A tryptophan on one strand of the target, a bacterial nuclear transport factor 2 family protein, lent its broad aromatic ring to the binding site, which also held isoleucines, acidic loop residues and an arginine.

The target sequence was: MGVNKEEISKTIIELEKSFNERWSVGDNTGYLDAFADEVSYFDPILERLVVGRDNVIAWINSIYKNPHIVRSDYLNPQVHVSDEGTFAVLAYNLHTFVLDGNGDEKQLRAWNACHGYRLIGDQWRIAHSHWAFSQTVTERVAS

The starting design, a 73-residue minibinder, was: MERVREKVKELRRLVIMGFEDKEEMRRVAEEVLAAVDDPDFKDAVKRFIAAVDEGDEERAIYYLQKIMRHLDR

This is the structural model for those sequences.
């Protein structure tokens, strides 16, 4: 009856993918519904932590527009599960792609993502969400 | 000021979504510049525009944060 960390890791990765898939086509409610009441949040344009579900939802809705993402690549996802199986840290890189004016895929963003999930009742809730750019436009190599 | 807040929200979306539509970022920022009177606020907007023109996302984000501070008053 011990904690199955491998199964929890799979569950967390599948949850994150489901939120990103919905986000990609104009539905941010996967993430928003998953936030814990005391969630804390960073993204690249915030200079200070945003805390509390209502505040994080308001912030995300102020920056969210359907991104029309056609493909997401998940690189090296790692999940660190607590011994009790009630908290997990997911860290990965996310590369997102859109269509250009010719219908060809082009990369939209490269992200460093780190999220804390907490098991509340029978649901995994996001307690902390941190999005950073893997590189900025100035750092990207031309061509 | 309500109109300025909405334009700054659009700048946030444009920057975070890809920093690729420089013409639109510049256009929206010019509208903010025309609508504000405070010299420090105007300076932050001018420096944001310069960063966009130079393709310097790090500086653009820095000055976008300065712009957001002016709206938090």
């Amino acid at each position: 009856m011990g904690v199955n960390k491998e199964e929890i890791s799979k569950t967390i990765i599948e949850l994150e993918k489901s939120f990103n898939e919905r986000w990609s086509v104009g539905d941010n409610t996967g993430y928003l519904d998953a936030f814990a009441d005391e969630v804390s949040y960073f993204d690249p344009i915030l200079e200070r932590l945003v805390v509390g579900r209502d505040n994080v939802i308001a912030w995300i809705n102020s920056i969210y527009k359907n991104p029309h993402i056609v493909r997401s690549d998940y690189l090296n996802p790692q999940v660190h599960v607590s011994d009790e199986g009630t908290f997990a840290v997911l860290a990965y890189n996310l590369h997102t792609f859109v269509l250009d004016g010719n219908g060809d895929e082009k990369q939209l963003r490269a992200w460093n993502a780190c999220h804390g999930y907490r098991l509340i009742g029978d649901q995994w809730r996001i307690a902390h969400s941190h999005w950073a750019f893997s590189q900025t436009v100035t750092e990207r190599v031309a061509s | 000021m309500e109109r300025v807040r909405e334009k700054v929200k659009e700048l946030r979306r444009l920057v975070i979504m890809g920093f690729e539509d420089k013409e639109e970022m510049r256009r929206v920022a010019e509208e903010v510049l025309a609508a504000v009177d405070d010299p420090d606020f105007k300076d932050a907007v001018k420096r944001f525009i310069a960063a966009v023109d130079e393709g310097d996302e790090e500086r653009a984000i820095y000055y976008l944060q300065k712009i957001m501070r002016h709206l938090d008053r």

All structures and outcomes described here were predicted by computation, and none was checked by experiment.

The binder presented mainly its first and fourth helices. From the first, Ile16 rested against target Asp43, Ile63 and the strand tryptophan, Trp111, while binder Lys9, Arg12 and Arg13 gathered around target Ser62. From the fourth, Glu57 and Arg69 formed salt bridges with target Arg109 and Glu47, respectively. Each mutant was built on the best design so far and compared with it, and its edits were carried forward only if it did better.

When the binder was edited by Phe19Trp and Ile61Tyr, it was predicted to bind far less strongly. Its loop residue Phe19 had touched target Val137, and Ile61, on its fourth helix, had touched target Phe133. The mutant could not be placed reliably on the target. Both side chains grew, so crowding was plausible, but neither edit could be blamed alone.

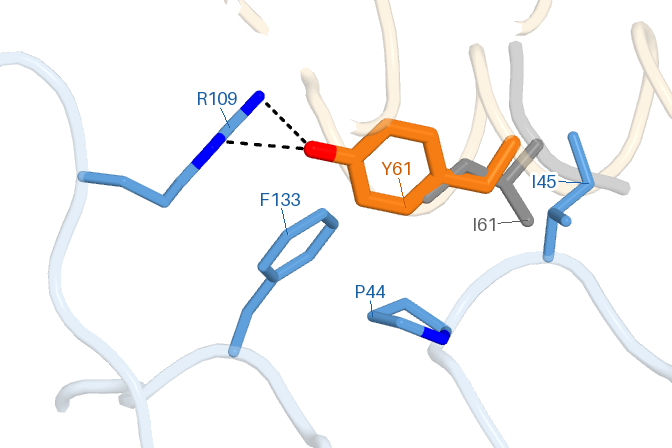
Binder Ile61Tyr is shown near target Ile45, Arg109 and Phe133, with the old side chain gray, the new one orange and target residues blue. Throughout, dashed lines are the polar contacts of just the one model drawn; only those that persist from model to model count as bonds in the text.

Computed against the starting design, Arg12Lys, Val15Ile and Lys46Glu together were negative for binding. Binder Lys12 kept the contacts with target Trp59 and Ser62 and added Ile63, binder Ile15 reached target Ile45, and position 46, on the third helix, stayed out of lasting contact. However, binder Glu10 lost its salt bridge to target Lys65, and binder Arg13 its hydrogen bond to the target Ser62 backbone. These polar losses may have outweighed the new packing.

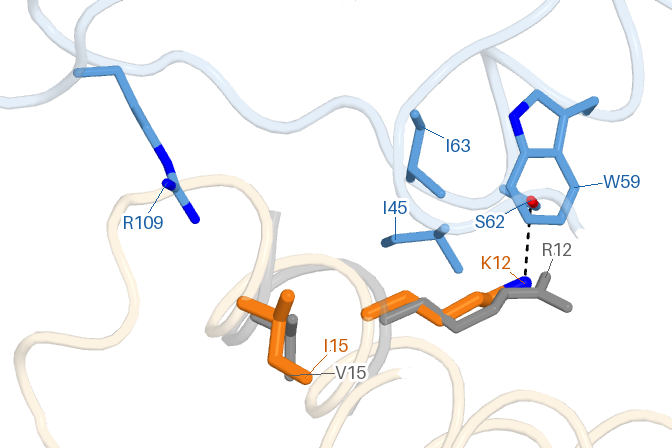
Binder Arg12Lys and Val15Ile are shown with target Ile45, Trp59, Ser62, Ile63 and Arg109.

Within the binder, Lys9Arg, Arg13Lys and Phe19Met greatly decreased predicted affinity. The original residues had met target Ser62, Ile63 and Val137, and no dependable arrangement emerged for their replacements. The cause remained unclear, although preserving charge and hydrophobic character was evidently not enough.

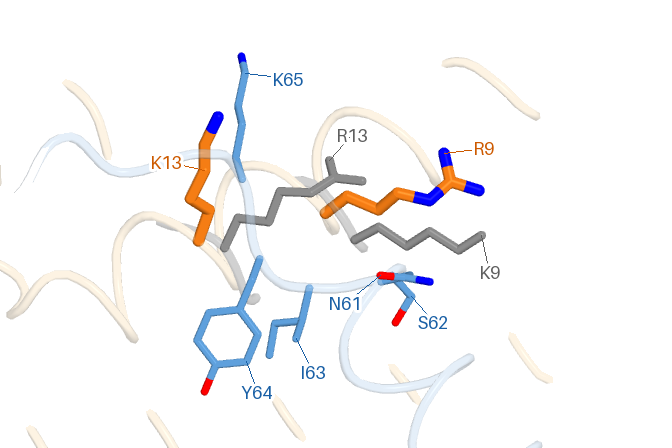
Binder Arg13Lys and Lys9Arg are shown beside target residues Asn61 through Lys65.

The mutant carrying Ile16Glu and Ile61Phe was classed, in prediction, as strongly affinity-reducing. Binder Ile16 had lain against target Asp43, Ile63 and Trp111, and binder Ile61 against target Phe133, but the new complex was too uncertain to read. A carboxylate would probably be costly among nonpolar groups and beside another acid, though the larger residue at 61 may have contributed.

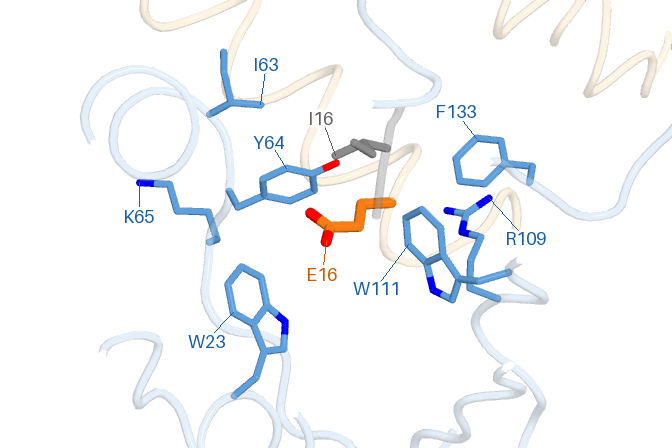
Binder Ile16Glu is shown with target Trp23, Ile63, Arg109 and Trp111.

Modelled binding after Arg12Lys, Arg13Trp and Ile16Phe was better than that of the starting design, and all three edits were carried forward. Binder Lys12 left target Trp59, hydrogen-bonded to both the side chain and backbone of Ser62, and touched Ile63. Binder Trp13 gave up arginine's hydrogen bond to target Ser62 but spread across Ile63, Tyr64, Lys65 and Pro67. Binder Phe16 kept isoleucine's partners and added target Ile45. The aromatic rings probably covered this surface more fully, although the gain belonged to the edits as a group.

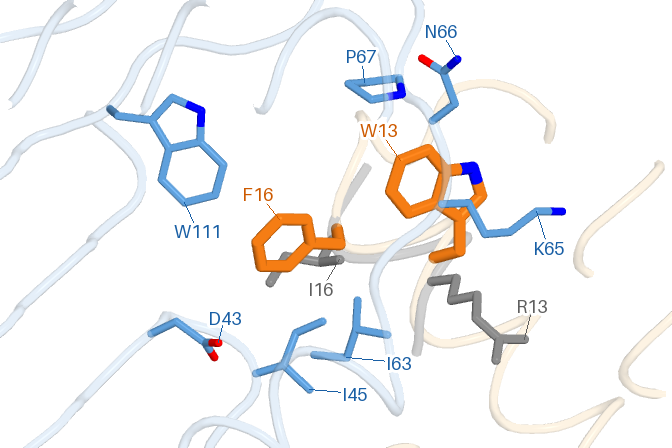
Binder Ile16Phe and Arg13Trp are shown with target Asp43, Ile45, Ile63, Lys65, Pro67 and Trp111.

Against the best design so far, Phe16Lys, Leu64Phe and Arg69Asn were predicted to leave a much poorer binder. Binder Lys16 formed a salt bridge with target Asp43 while remaining among Ile45, Ile63 and Trp111. Binder Phe64 met target Ile45 more fully than leucine had, and binder Asn69 replaced the salt bridge to target Glu47 with a hydrogen bond. An ion pair often fails to repay the cost of stripping water from a charge, which may have happened at position 16.

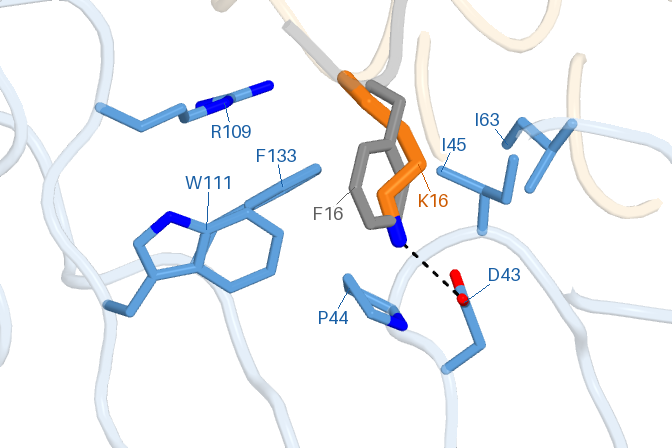
Binder Phe16Lys is shown among target Asp43, Ile45, Ile63 and Trp111.

When edited by Val15Glu, the binder was expected to bind about as strongly as before, so valine stayed. The glutamate, on the first helix, preserved the backbone hydrogen bond to target Arg109, added a salt bridge to it and touched target Ile45. These additions brought no clear benefit, perhaps because water had already served the charges about as well.

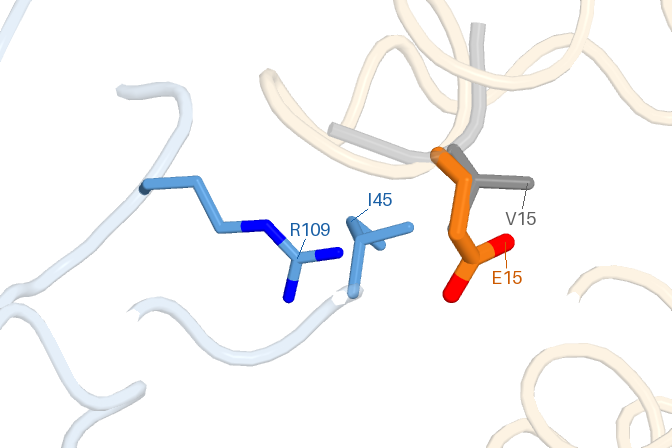
Binder Val15Glu is shown with target Ile45 and Arg109.

The computed outcome of Lys12Asn with Gln65Ser was strongly negative for binding. Binder Asn12 touched target Ile45 and Ile63 but lacked lysine's hydrogen bonds to Ser62. On the fourth helix, Ser65 hydrogen-bonded to target Glu47 instead of the Ile45 backbone. Binder Lys9 and Glu10 also lost contacts. Both replacements were shorter and may have been unable to reach the target's backbone.

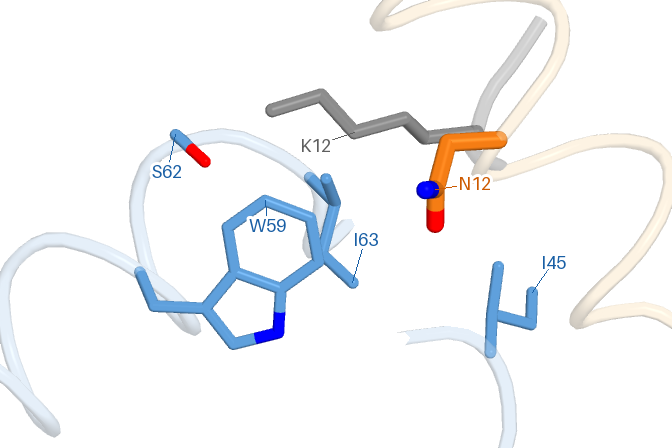
Binder Lys12Asn is shown with target Ile45, Trp59, Ser62 and Ile63.

Together, Met17Gly, Glu57Pro and Glu58Asp sharply lowered the binder's predicted affinity, leaving no trustworthy model of the complex. Binder Met17 had lain against target Pro67 and Leu108, binder Glu57 had engaged target Arg109 and Phe133, and binder Glu58 had only grazed target Gln135. Glycine and proline both tend to destabilize helices, so the binder's own structure may have suffered.

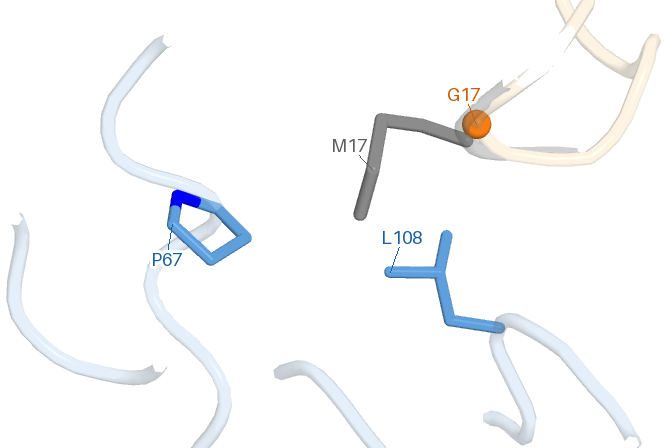
Binder Met17Gly is shown near target Pro67 and Leu108, with the mutant superimposed on the earlier design's pose.

Prediction placed the mutant with Glu57Lys and Gln65Arg in the affinity-reducing class. Binder Arg65 extended glutamine's hydrogen bonding from the target Ile45 backbone to those of Pro44 and Leu46. Binder Lys57, however, lost the contact with target Phe133 and put a positive charge beside Arg109, where a salt bridge had been. Repulsion plausibly outweighed the added bonds.

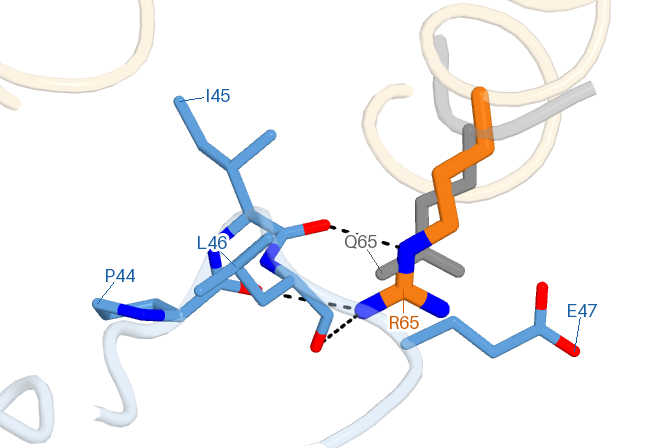
Binder Gln65Arg is shown along target Pro44, Ile45, Leu46 and Glu47.

After Glu57Leu and Arg69Lys, predicted binding surpassed that of the best design so far, and both edits were kept. Binder Leu57 gave up the salt bridge to target Arg109 but stayed against Phe133, while binder Lys69 maintained the ion pair with target Glu47. Binder Leu64 also settled back against target Ile45. A nonpolar neighbour may have suited the target's phenylalanine better than an acid did, though neither edit was tried alone.

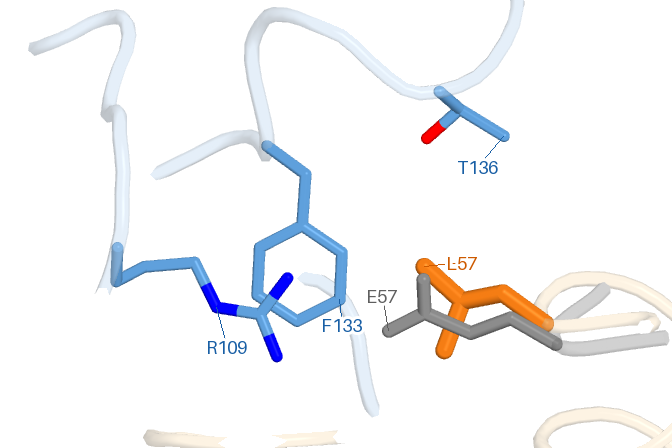
Binder Glu57Leu is shown with target Arg109, Phe133 and Thr136.

Relative to that design, Lys9Leu, Phe19Ala and Glu20Ile were predicted to make a poorer binder. Binder Leu9 touched target Ser62 and Lys65 but lost lysine's contact with Ile63 and its hydrogen bond to the Asn61 backbone. In the binder's loop, Ala19 lost a faint contact with target Arg109, and position 20 remained marginal. The missing hydrogen bond offered one possible explanation.

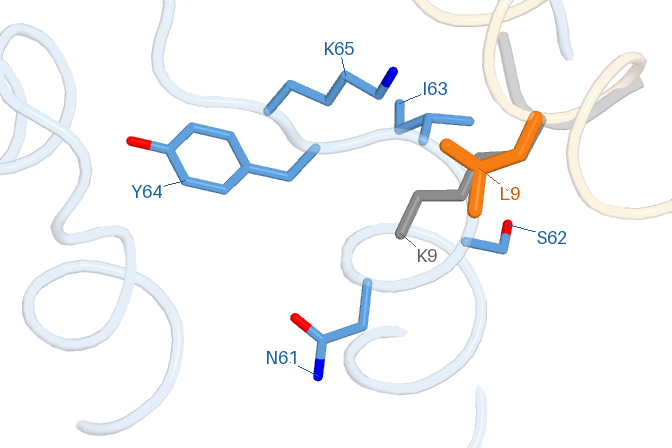
Binder Lys9Leu is shown beside target residues Asn61 through Lys65.

Once edited by Lys9Gly and Phe16Pro, the binder was predicted to hold the target far less strongly, and its placement became uncertain. Glycine removed the side chain that had reached target Asn61, Ser62 and Ile63, and proline removed the aromatic ring lying against target Asp43, Ile45, Ile63 and Trp111. Both could also have disturbed the first helix.

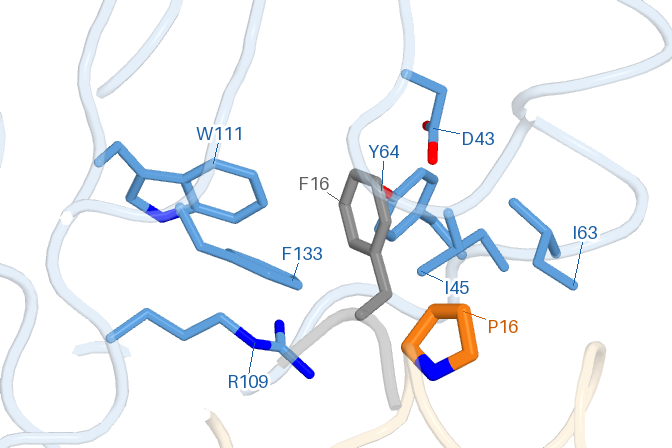
Binder Phe16Pro is shown among target Asp43, Ile45, Ile63 and Trp111.

Computed against the best design so far, Met68Glu was negative for binding. This fourth-helix methionine had spanned target Ile45 and Trp59, whereas glutamate touched only Trp59, and binder Leu64 lost its hold on target Ile45 too. Because the edit came alone, it suggested fairly directly that this patch preferred a nonpolar side chain to a carboxylate.

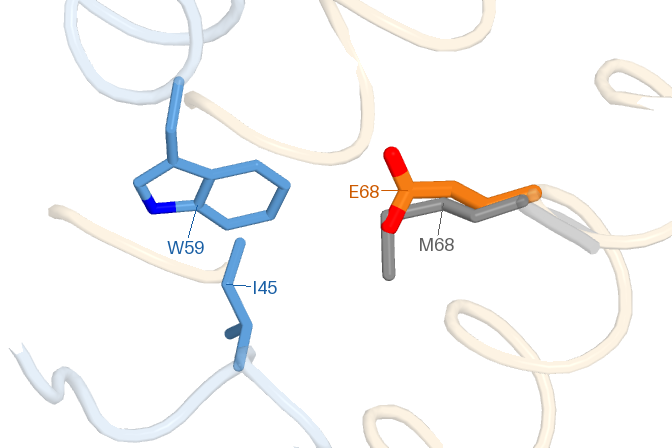
Binder Met68Glu is shown with target Ile45 and Trp59.

Within the binder, the Trp13Tyr change decreased modelled affinity. Tryptophan had covered target Ile63, Tyr64, Lys65 and Pro67, but tyrosine retained only Lys65. Binder Met17 picked up target Pro67 without making good the loss. The larger indole ring probably fitted this stretch better, a reminder that aromatic residues are not interchangeable.

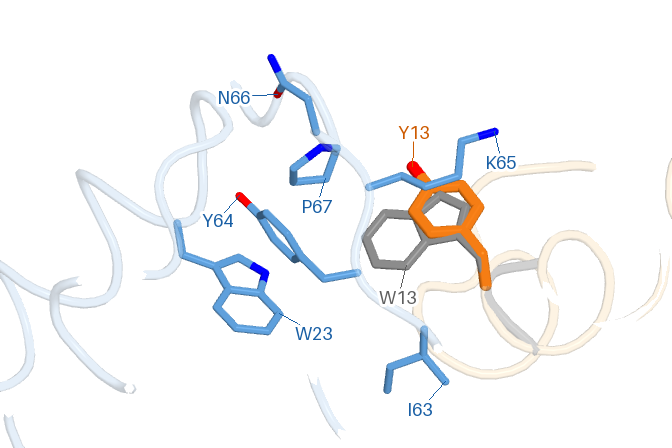
Binder Trp13Tyr is shown with target Ile63, Tyr64, Lys65 and Pro67.

The Val15Ile mutant was classed as affinity-enhancing in the predictions, and the edit was carried forward. By this stage binder Val15 only brushed target Ile45 and Phe133, whereas Ile15 made a backbone hydrogen bond to target Arg109. Binder Met17 gained target Pro67, and binder Phe19 gained target Val98. Binder Trp13 exchanged its packing against target Ile63, Tyr64 and Pro67 for a hydrogen bond to the Lys65 backbone. The slightly larger side chain seemed to act by reseating the helix. The same edit had earlier appeared in a losing mutant, with different neighbours.

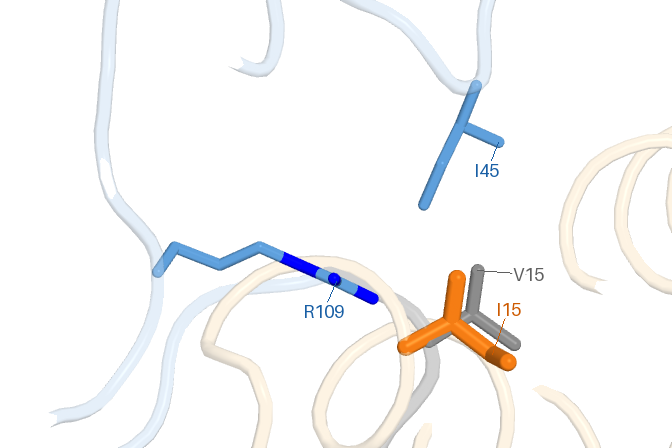
Binder Val15Ile is shown with target Ile45 and Arg109.

Expected binding after Lys12Arg and Phe19Glu was far worse than that of the best design so far. Binder Arg12 kept the hydrogen bond to the backbone of target Ser62 but not to its side chain. Binder Glu19 abandoned target Val98 and Leu108, nonpolar residues with little to offer an acid. Binder Glu10 and Trp13 also lost their polar links to target Lys65, so the damage was probably distributed.

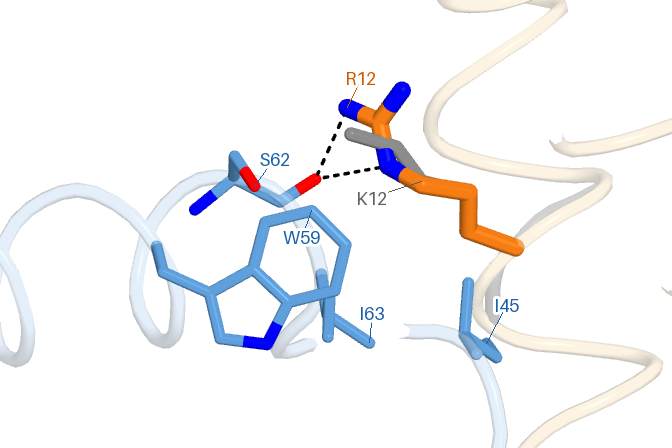
Binder Lys12Arg is shown with target Ile45, Trp59, Ser62 and Ile63.

Against the same design, Leu57Phe and Gln65Leu were predicted to yield a much weaker binder. Binder Phe57 still touched target Arg109 but lost Phe133. Binder Leu65 stayed beside target Glu47 but had no amide to bond with the Ile45 backbone. The backbone hydrogen bonds from binder Ile15 and Met17 to target Arg109 also disappeared, suggesting that changes on the fourth helix had unsettled the first.

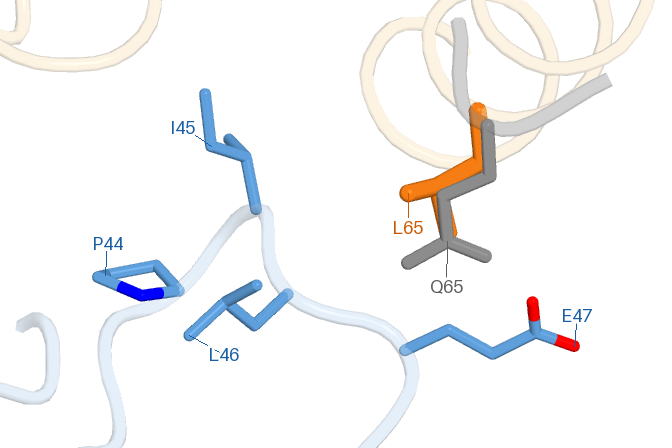
Binder Gln65Leu is shown along target Pro44, Ile45, Leu46 and Glu47.

The combination of Lys9Ile, Trp13Lys and Phe16Met greatly reduced computed affinity. Binder Ile9 lost the hydrogen bond to target Asn61 and scarcely reached Ser62. Binder Lys13 ran along target Ser62 through Lys65 without tryptophan's hydrogen bond, while binder Met16 kept phenylalanine's partners and added target Pro44. Flexible chains may have touched these residues without fitting as snugly as rigid rings.

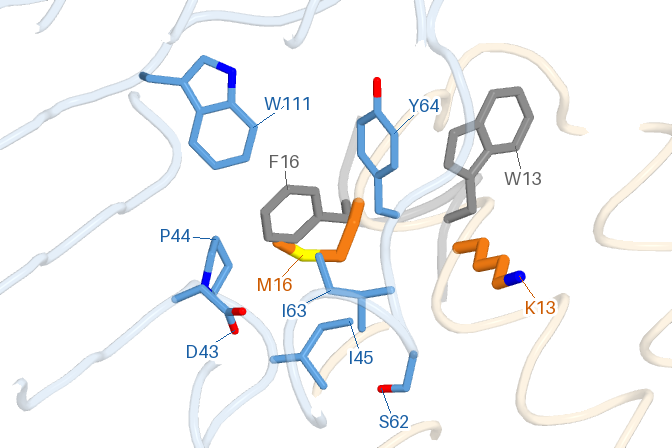
Binder Phe16Met and Trp13Lys are shown with target Asp43, Pro44, Ile45, Ile63, Tyr64 and Trp111.

The best design overall carried Arg12Lys, Arg13Trp, Val15Ile, Ile16Phe, Glu57Leu and Arg69Lys. It was predicted to bind far better than the starting design, and its interface was modelled with confidence.

Its sequence was: MERVREKVKELKWLIFMGFEDKEEMRRVAEEVLAAVDDPDFKDAVKRFIAAVDEGDLERAIYYLQKIMKHLDR

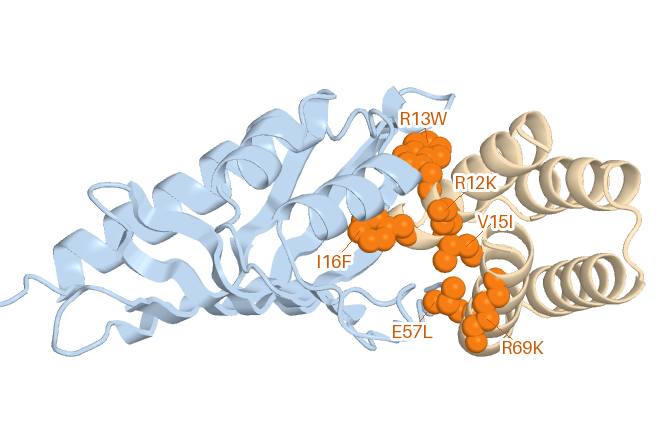
The whole final complex is shown with the target pale blue, the binder pale orange and the side chains that differ from the start as orange spheres.

On the binder's first helix, the predictions favored phenylalanine at 16, against target Ile45, Ile63 and Trp111, with tryptophan at 13 and isoleucine at 15. Around these, they favored lysines at 9 and 12, long enough to hydrogen-bond with target Asn61 and Ser62, an acid at 10 facing target Lys65, and nonpolar residues at 17 and loop position 19 for target Pro67, Val98 and Leu108. On the fourth helix, they favored leucine at 57 beside target Phe133, a hydrogen-bond donor such as glutamine at 65 for the target Ile45 backbone, methionine at 68 across target Ile45 and Trp59, and a positive charge at 69 for target Glu47.

Single edits supported the choices at binder positions 13, 15 and 68, while the rest were inferred from grouped edits and modelled contacts. The predictions disfavored mutants that put charge at 16, 19 or 68, set a lysine at 57 beside target Arg109, shortened or removed the donors reaching the target's backbone, or introduced glycine and proline into the contacting helices.